Biochemist: The target is an archaeal co-chaperone DjlA N-terminal domain-containing protein, possibly just one domain of it: MGLFDKVLGMKEVEKTKLNKEEAFAAVALAAVAADGNISEEEGRGIITGLARMKLFENYNPNKMGSMFNKLIGIIKNQGIEALVTLSKENLPQELRETAFAVATDLALADGTIDKSEKDILTKIQQILGVPEETAIEIIEVMLIKNKG

The starting design is a 68-residue minibinder: NPPGLEGLSEEERRKALLYRQLELVIAMDLNFLVMNNPDASEEEREEARRLYAEYRRKFRAVERLLNQ

This is the structural model for those sequences.
Amino acid sequence: MGLFDKVLGMKEVEKTKLNKEEAFAAVALAAVAADGNISEEEGRGIITGLARMKLFENYNPNKMGSMFNKLIGIIKNQGIEALVTLSKENLPQELRETAFAVATDLALADGTIDKSEKDILTKIQQILGVPEETAIEIIEVMLIKNKG
Amino acid sequence: NPPGLEGLSEEERRKALLYRQLELVIAMDLNFLVMNNPDASEEEREEARRLYAEYRRKFRAVERLLNQ
Repeated sequence: MGLFDKVLGMKEVEKTKLNKEEAFAAVALAAVAADGNISEEEGRGIITGLARMKLFENYNPNKMGSMFNKLIGIIKNQGIEALVTLSKENLPQELRETAFAVATDLALADGTIDKSEKDILTKIQQILGVPEETAIEIIEVMLIKNKG
Repeated sequence: NPPGLEGLSEEERRKALLYRQLELVIAMDLNFLVMNNPDASEEEREEARRLYAEYRRKFRAVERLLNQ
């Protein structure tokens, strides 16, 4: 590892930063993408769900699309776990439980949960630092909400 | 039409299909938002309905390939 590698690496880190809105959306996207077999129900809710939030009140469809293209690009190049790790850097503490709740809702959209969904929700909970008792309450509510 | 599948390992092929499915579901959801937006023009809503249907057909085609 040479001097030039360190300088160039510093610039590369700046390229992969997520702002607050992107960090929130990244958590939601990770939950949908982790399944390996995306249901239509899981996918249908991601943009529509975010668009109703005050956090995204200034996002039109074009801006939403550009954001998700960036996030999908990160998944393709670095993987889902890297996307979740990047999201923590700029996701304010007060939004971390909210992001977990949205991710859980999306993962449970078909009323069931498989191993890959359990694994990603556990990873999100741990990376974002959501207290276990709060995470359990959120999962229980979303299981009730998504019975169908 | 998932492009670029020739010469891929089975694992690489499944990842490419998964990423395509993810792109399609996002495109579907964006158009679903527009087609149901009362502030959008009728031309915009009509185009969004066409694109939604097109992306949904493609999503289902990719889904079938993943479930082989």

Where do they meet?

Structural biologist: The binder's first helix runs from the target's loop around G36 and I38 across a helical surface bearing I47, F68 and I72. Its second helix reaches target N37 and E40. All structures and outcomes here are computed, not measured. Each trial is compared with the baseline, the best design so far.

Biochemist: Should L18->R, Q21->Y and L33->K make it bind worse?

Structural biologist: Yes, far worse, by prediction. Binder L18 rests against the target loop, Q21 hydrogen-bonds to target I38's backbone, and L33 touches target A51. The variant cannot be placed reliably, so its contacts are unknown.

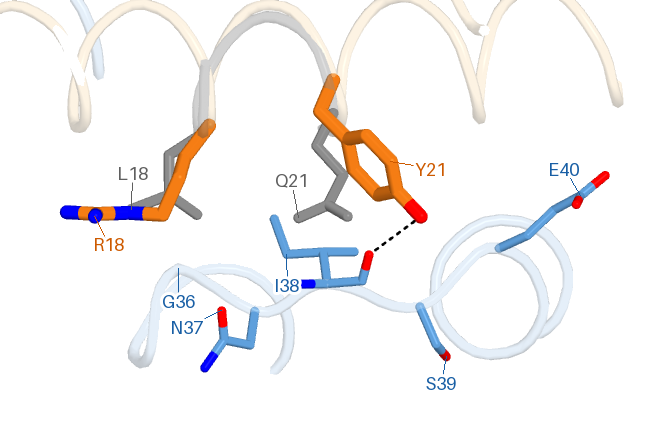
L18->R and Q21->Y near target G36 and I38, with old side chains gray, new ones orange and target residues blue. These views use one predicted model apiece and draw its polar contacts as dashes; a bond that most other predictions lack is treated as absent in the text.

Biochemist: Would E23->N, F32->H and L33->E outcompete the baseline?

Structural biologist: No, it is predicted to lose. Binder N23 gives up a salt bridge to target K76, H32 finds no steady partner, and position 33 shifts from target A51 to P61, where a charge may fit poorly.

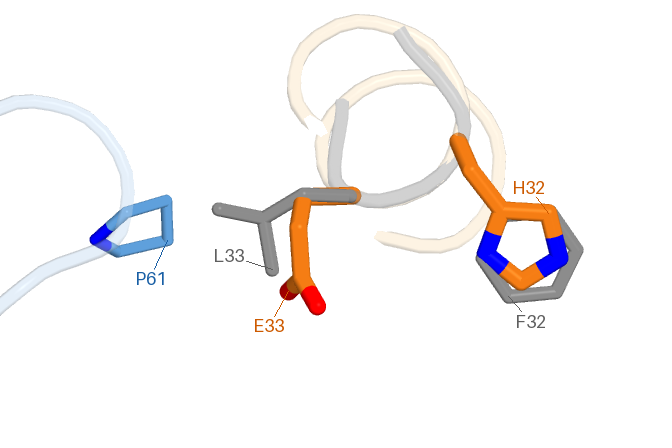
L33->E and F32->H with target P61, the old binder laid onto the new pose.

Biochemist: Weaker or stronger with I26->Y, D29->H and R56->K?

Structural biologist: Much weaker in the prediction, with no dependable placement. Binder I26 lies against target I46 and F68, D29 hydrogen-bonds to the target backbone at I46 through T48, and R56 pairs with target E40. The new rings may not fit.

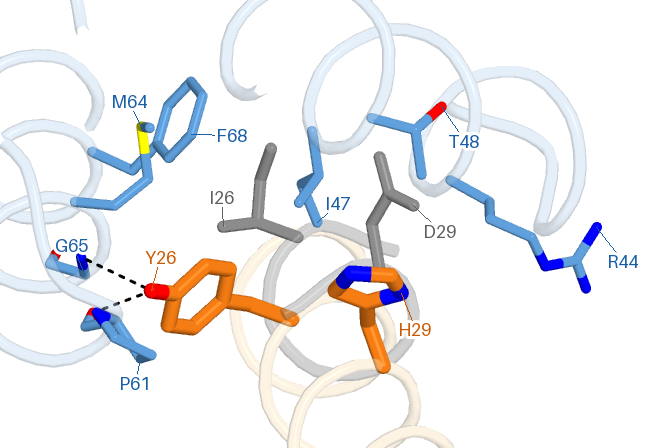
I26->Y and D29->H near target R44, I47, T48 and F68.

Biochemist: Is M28->V with F32->R and E63->K worth pursuing?

Structural biologist: Yes, it is predicted to bind better and becomes the baseline. Where binder E63 had no steady contact, K63 hydrogen-bonds to target N37 and the I38 backbone. That may outweigh V28 losing touch with target E40 and R32 sitting against the like-charged target R44.

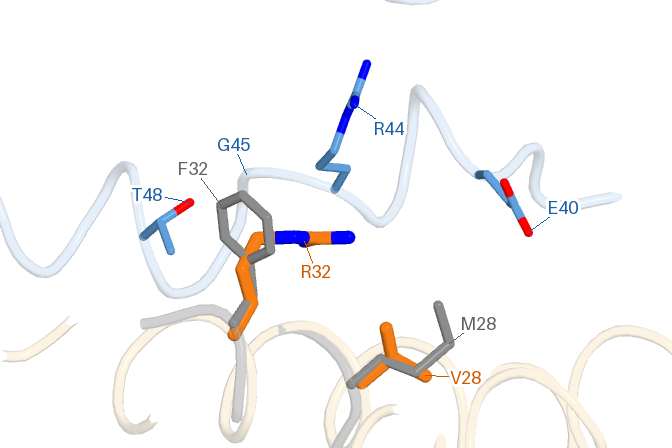
F32->R and M28->V near target E40, R44 and T48.

Biochemist: Would L18->Y, E23->I and K63->M compromise the hold?

Structural biologist: Yes, a severe loss is expected. Binder Y18 gains a hydrogen bond to target A33's backbone, but I23 cannot keep the salt bridge to target K76, and M63 drops the hydrogen bonds to the target loop.

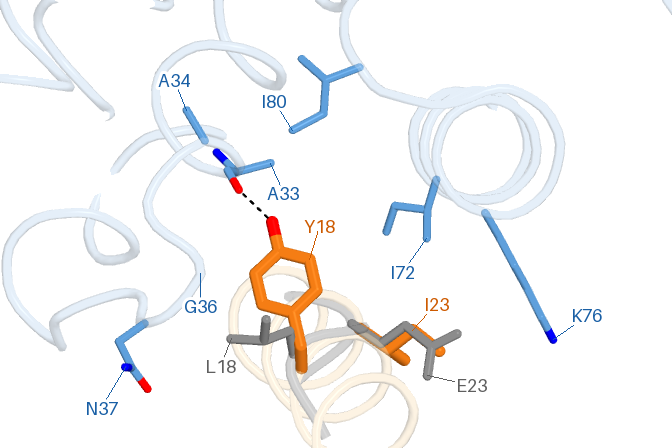
L18->Y and E23->I near target A33, G36, I72 and K76.

Biochemist: Any benefit from R14->K, Q21->F and L30->A?

Structural biologist: None; they are a large predicted liability, and no credible complex emerges. Binder R14 only grazes the target, so likelier costs are Q21's hydrogen bonds to the target G36 and I38 backbone, or L30's contact with target P61.

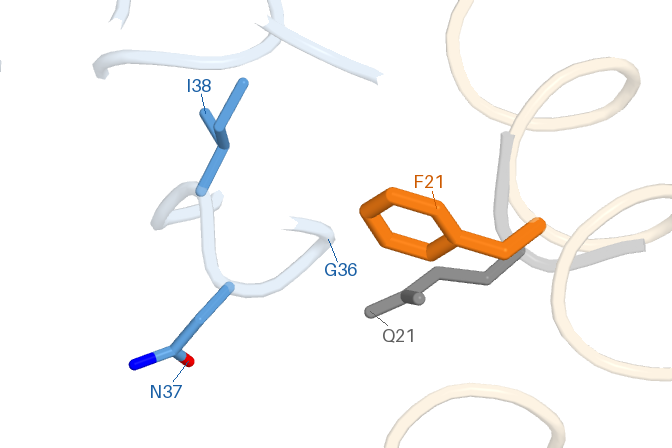
Q21->F beside target G36, N37 and I38.

Biochemist: Should L22->V, E23->K and K63->N bind worse than the baseline?

Structural biologist: Yes, the prediction is worse. Binder L22 nestles among target L29, A33, I38 and I72; the shorter valine reaches only I72. K23 forfeits the salt bridge to target K76, and N63 merely brushes the loop.

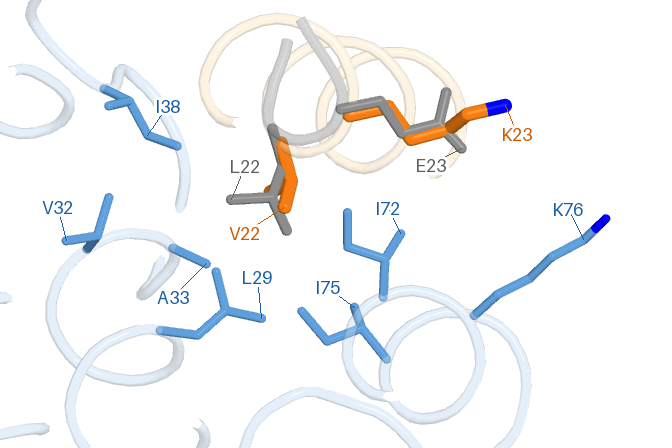
L22->V and E23->K near target A33, I38, I72 and K76.

Biochemist: Would V25->A, D29->Q and R32->F outcompete the baseline?

Structural biologist: Probably not; they are modelled as evenly matched, so the baseline stays. Binder Q29 trades aspartate's backbone hydrogen bonds at target G45 through T48 for bonding to target R44. A25 loses target G43, while F32 lies against target R44 without the like charge. Gains and losses may cancel.

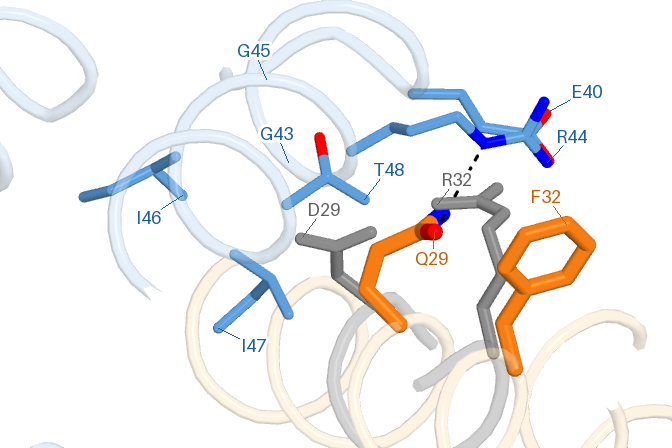
D29->Q and R32->F near target G43, R44, I47 and T48.

Biochemist: Weaker or stronger with K15->H, Y19->I and D29->Q?

Structural biologist: Stronger, by prediction, and this becomes the baseline. Binder H15 newly hydrogen-bonds to target K76's backbone, I19 adds contact with target I75, and Q29 bonds to target E40's backbone, although E23 loses its salt bridge. The gain cannot be assigned to any one substitution.

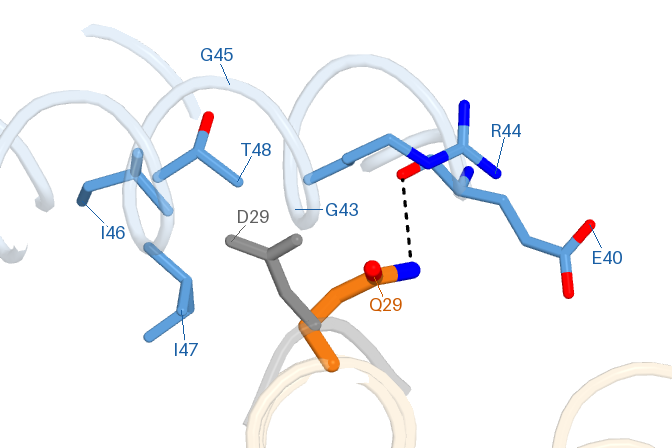
D29->Q near target E40, G43, R44 and I47.

Biochemist: Is E10->P with E11->A and Q29->E worth pursuing?

Structural biologist: Not for binding, which is predicted to stay about the same. Binder positions 10 and 11 remain off the interface. E29 gains a salt bridge to target R44 but exchanges its bond to target E40 for a like-charge encounter, perhaps an even trade. The baseline stays.

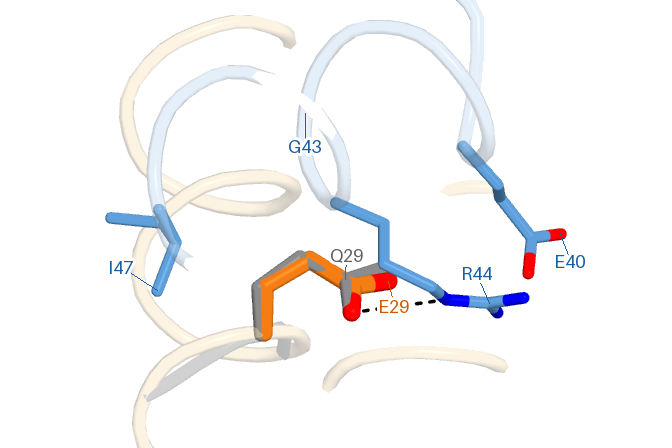
Q29->E near target E40 and R44.

Biochemist: Would L30->Y, L33->W and V34->I compromise the hold?

Structural biologist: Yes, the modelled hold weakens. Binder Y30 leaves target I47 and M64 for P61, N62 and G65. W33 spreads from target I47 onto neighbors including A51 and M64, while I34 keeps target P61. Broader contact may not compensate for losing leucine's fit at position 30.

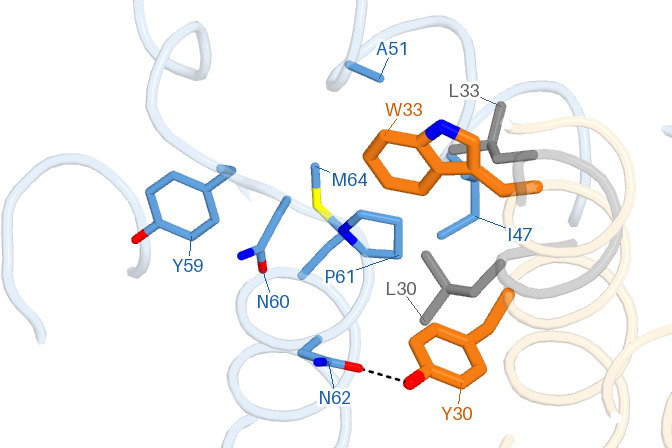
L33->W and L30->Y near target I47, A51, P61 and M64.

Biochemist: Any benefit from E23->H, Q29->V and L30->E?

Structural biologist: None; predicted binding falls sharply, with no trustworthy pose. Binder E23 touches target I72, Q29 makes a hydrogen bond valine cannot, and L30 covers target I47 and M64, a greasy patch that probably disfavors glutamate.

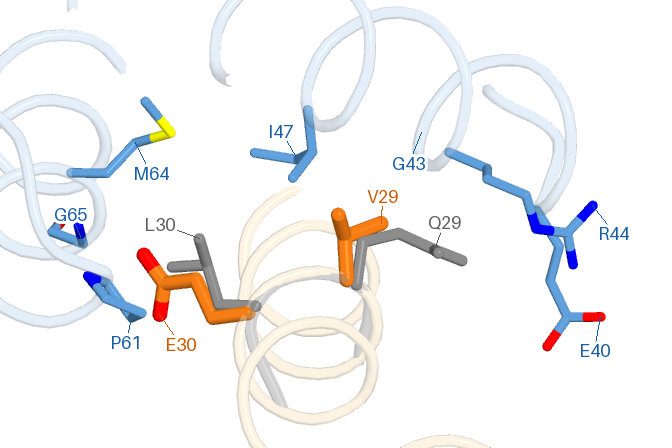
Q29->V and L30->E near target E40, I47 and M64, the variant laid onto the earlier design's pose.

Biochemist: Should H15->Q, L18->Q and I26->V bind worse?

Structural biologist: No, about the same is expected, and the baseline stands. Binder Q15 releases target K76, Q18 still meets target G36, and V26 keeps target F68 but loses I47. The lost contacts appear dispensable here.

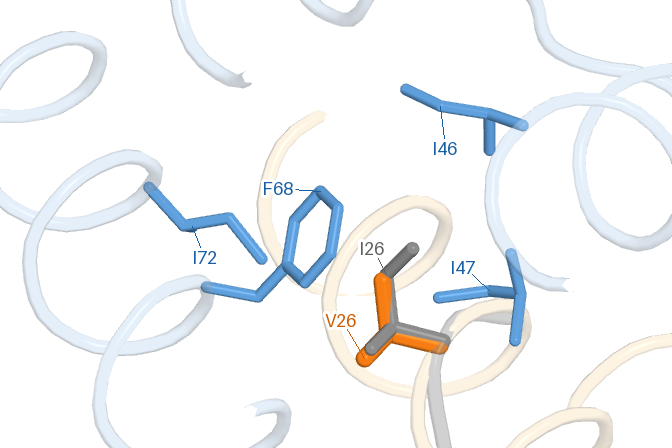
I26->V near target I46, I47, F68 and I72.

Biochemist: Would H15->A, Q29->E and Y52->F outcompete the baseline?

Structural biologist: Probably not; they are a predicted match, so nothing is carried forward. Binder A15 loses target K76, E29 again swaps its hydrogen bond for a salt bridge to target R44, and position 52 stays off the interface.

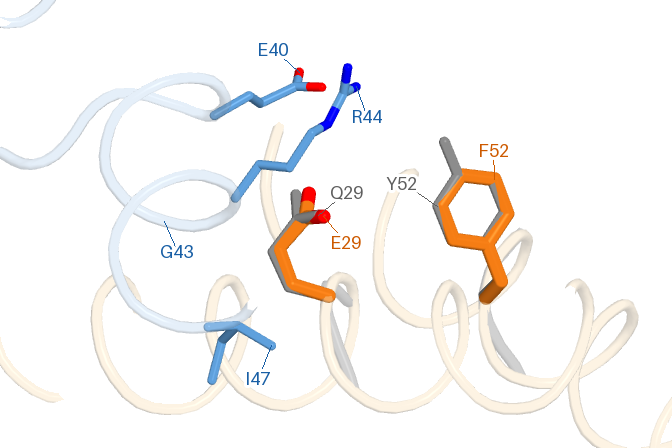
Q29->E and Y52->F with target E40, R44 and I47.

Biochemist: Weaker or stronger with L22->R, L30->F and L33->I?

Structural biologist: Far weaker, as computed, and the binding arrangement is uncertain. Arginine puts a charge where binder L22 meets the nonpolar target A33, I38 and I72. That is a plausible cause, though both other substitutions alter side chains touching target I47.

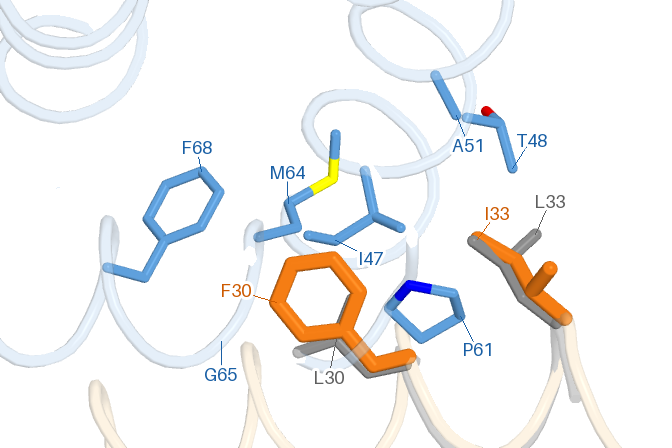
L30->F and L33->I near target I47, A51 and M64, the variant laid onto the earlier design's pose.

Biochemist: Is L22->M with R60->Y and K63->F worth pursuing?

Structural biologist: Not for binding; the prediction is about level and the baseline remains. Binder M22 keeps leucine's partners and adds target G36 and I75. Y60 gains a hydrogen bond to target E40. These may offset the bonds to the target loop's backbone lost at binder positions 21 and 63.

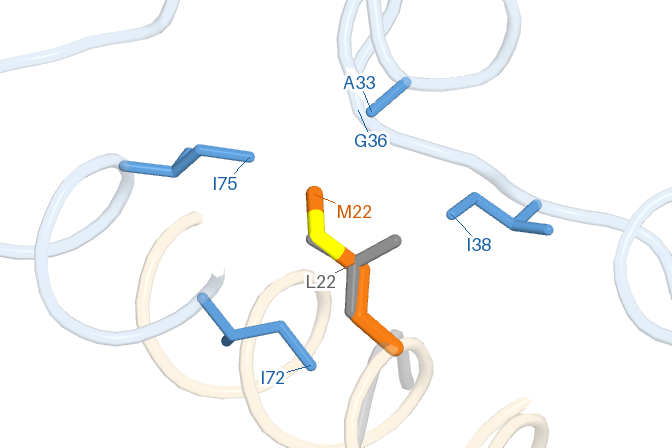
L22->M among target A33, G36, I38, I72 and I75.

Biochemist: Would I26->M, L30->Y and R56->Y compromise the hold?

Structural biologist: Yes, badly, according to the prediction. Binder M26 adds target I72, but Y30 again abandons target I47 and M64, and Y56 replaces the salt bridge to target E40 with a hydrogen bond. Binder Q21 and Q29 also lose bonds to the target backbone.

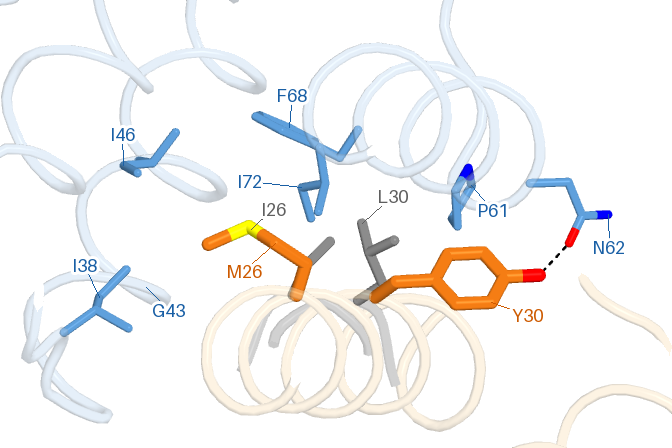
I26->M and L30->Y near target P61, N62, F68 and I72.

Biochemist: Any benefit from L18->V, I19->K and Q29->V?

Structural biologist: None; a large loss is predicted. Binder V18 still touches target G36, K19 brings a positive charge against target I75 and K76, and V29 loses the bond to target E40. Packing at these positions changes little, so charge and lost hydrogen bonding may be responsible.

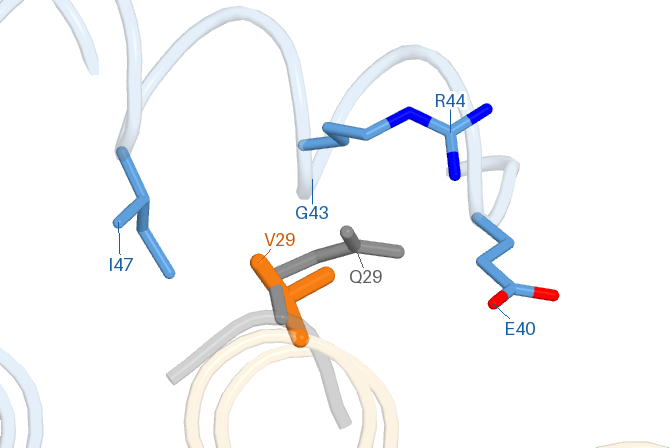
Q29->V near target E40, G43, R44 and I47.

Biochemist: Which design comes out best overall?

Structural biologist: The one combining M28->V, F32->R and E63->K with K15->H, Y19->I and D29->Q. It is predicted to bind far better than the start, with a confidently modelled interface: NPPGLEGLSEEERRHALLIRQLELVIAVQLNRLVMNNPDASEEEREEARRLYAEYRRKFRAVKRLLNQ

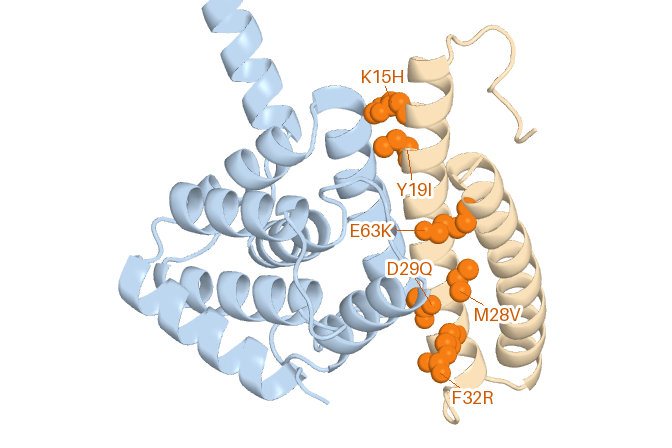
The final complex, with the target pale blue, the binder pale orange and side chains that differ from the start as orange spheres.

Biochemist: What does this target want from a binder?

Structural biologist: The substitutions come in groups, so individual preferences are inferences. The predictions favor a nonpolar face on the binder's first helix: isoleucine at 19 against target I75, leucine or methionine at 22 between target I38 and I72, isoleucine or valine at 26 against target F68, and leucines at 30 and 33 over target I47.

Around that face they favor polar partners: glutamine at binder 21 for the target loop, glutamine or glutamate at 29 beside target R44, and arginine at 56 for target E40. Lysine at binder 63 also suits the loop, though it can be replaced alongside other changes, and position 15 is tolerant.

They disfavor combinations that put charge on the binder's nonpolar face, aromatic rings at 21 or 30, or valine at 29.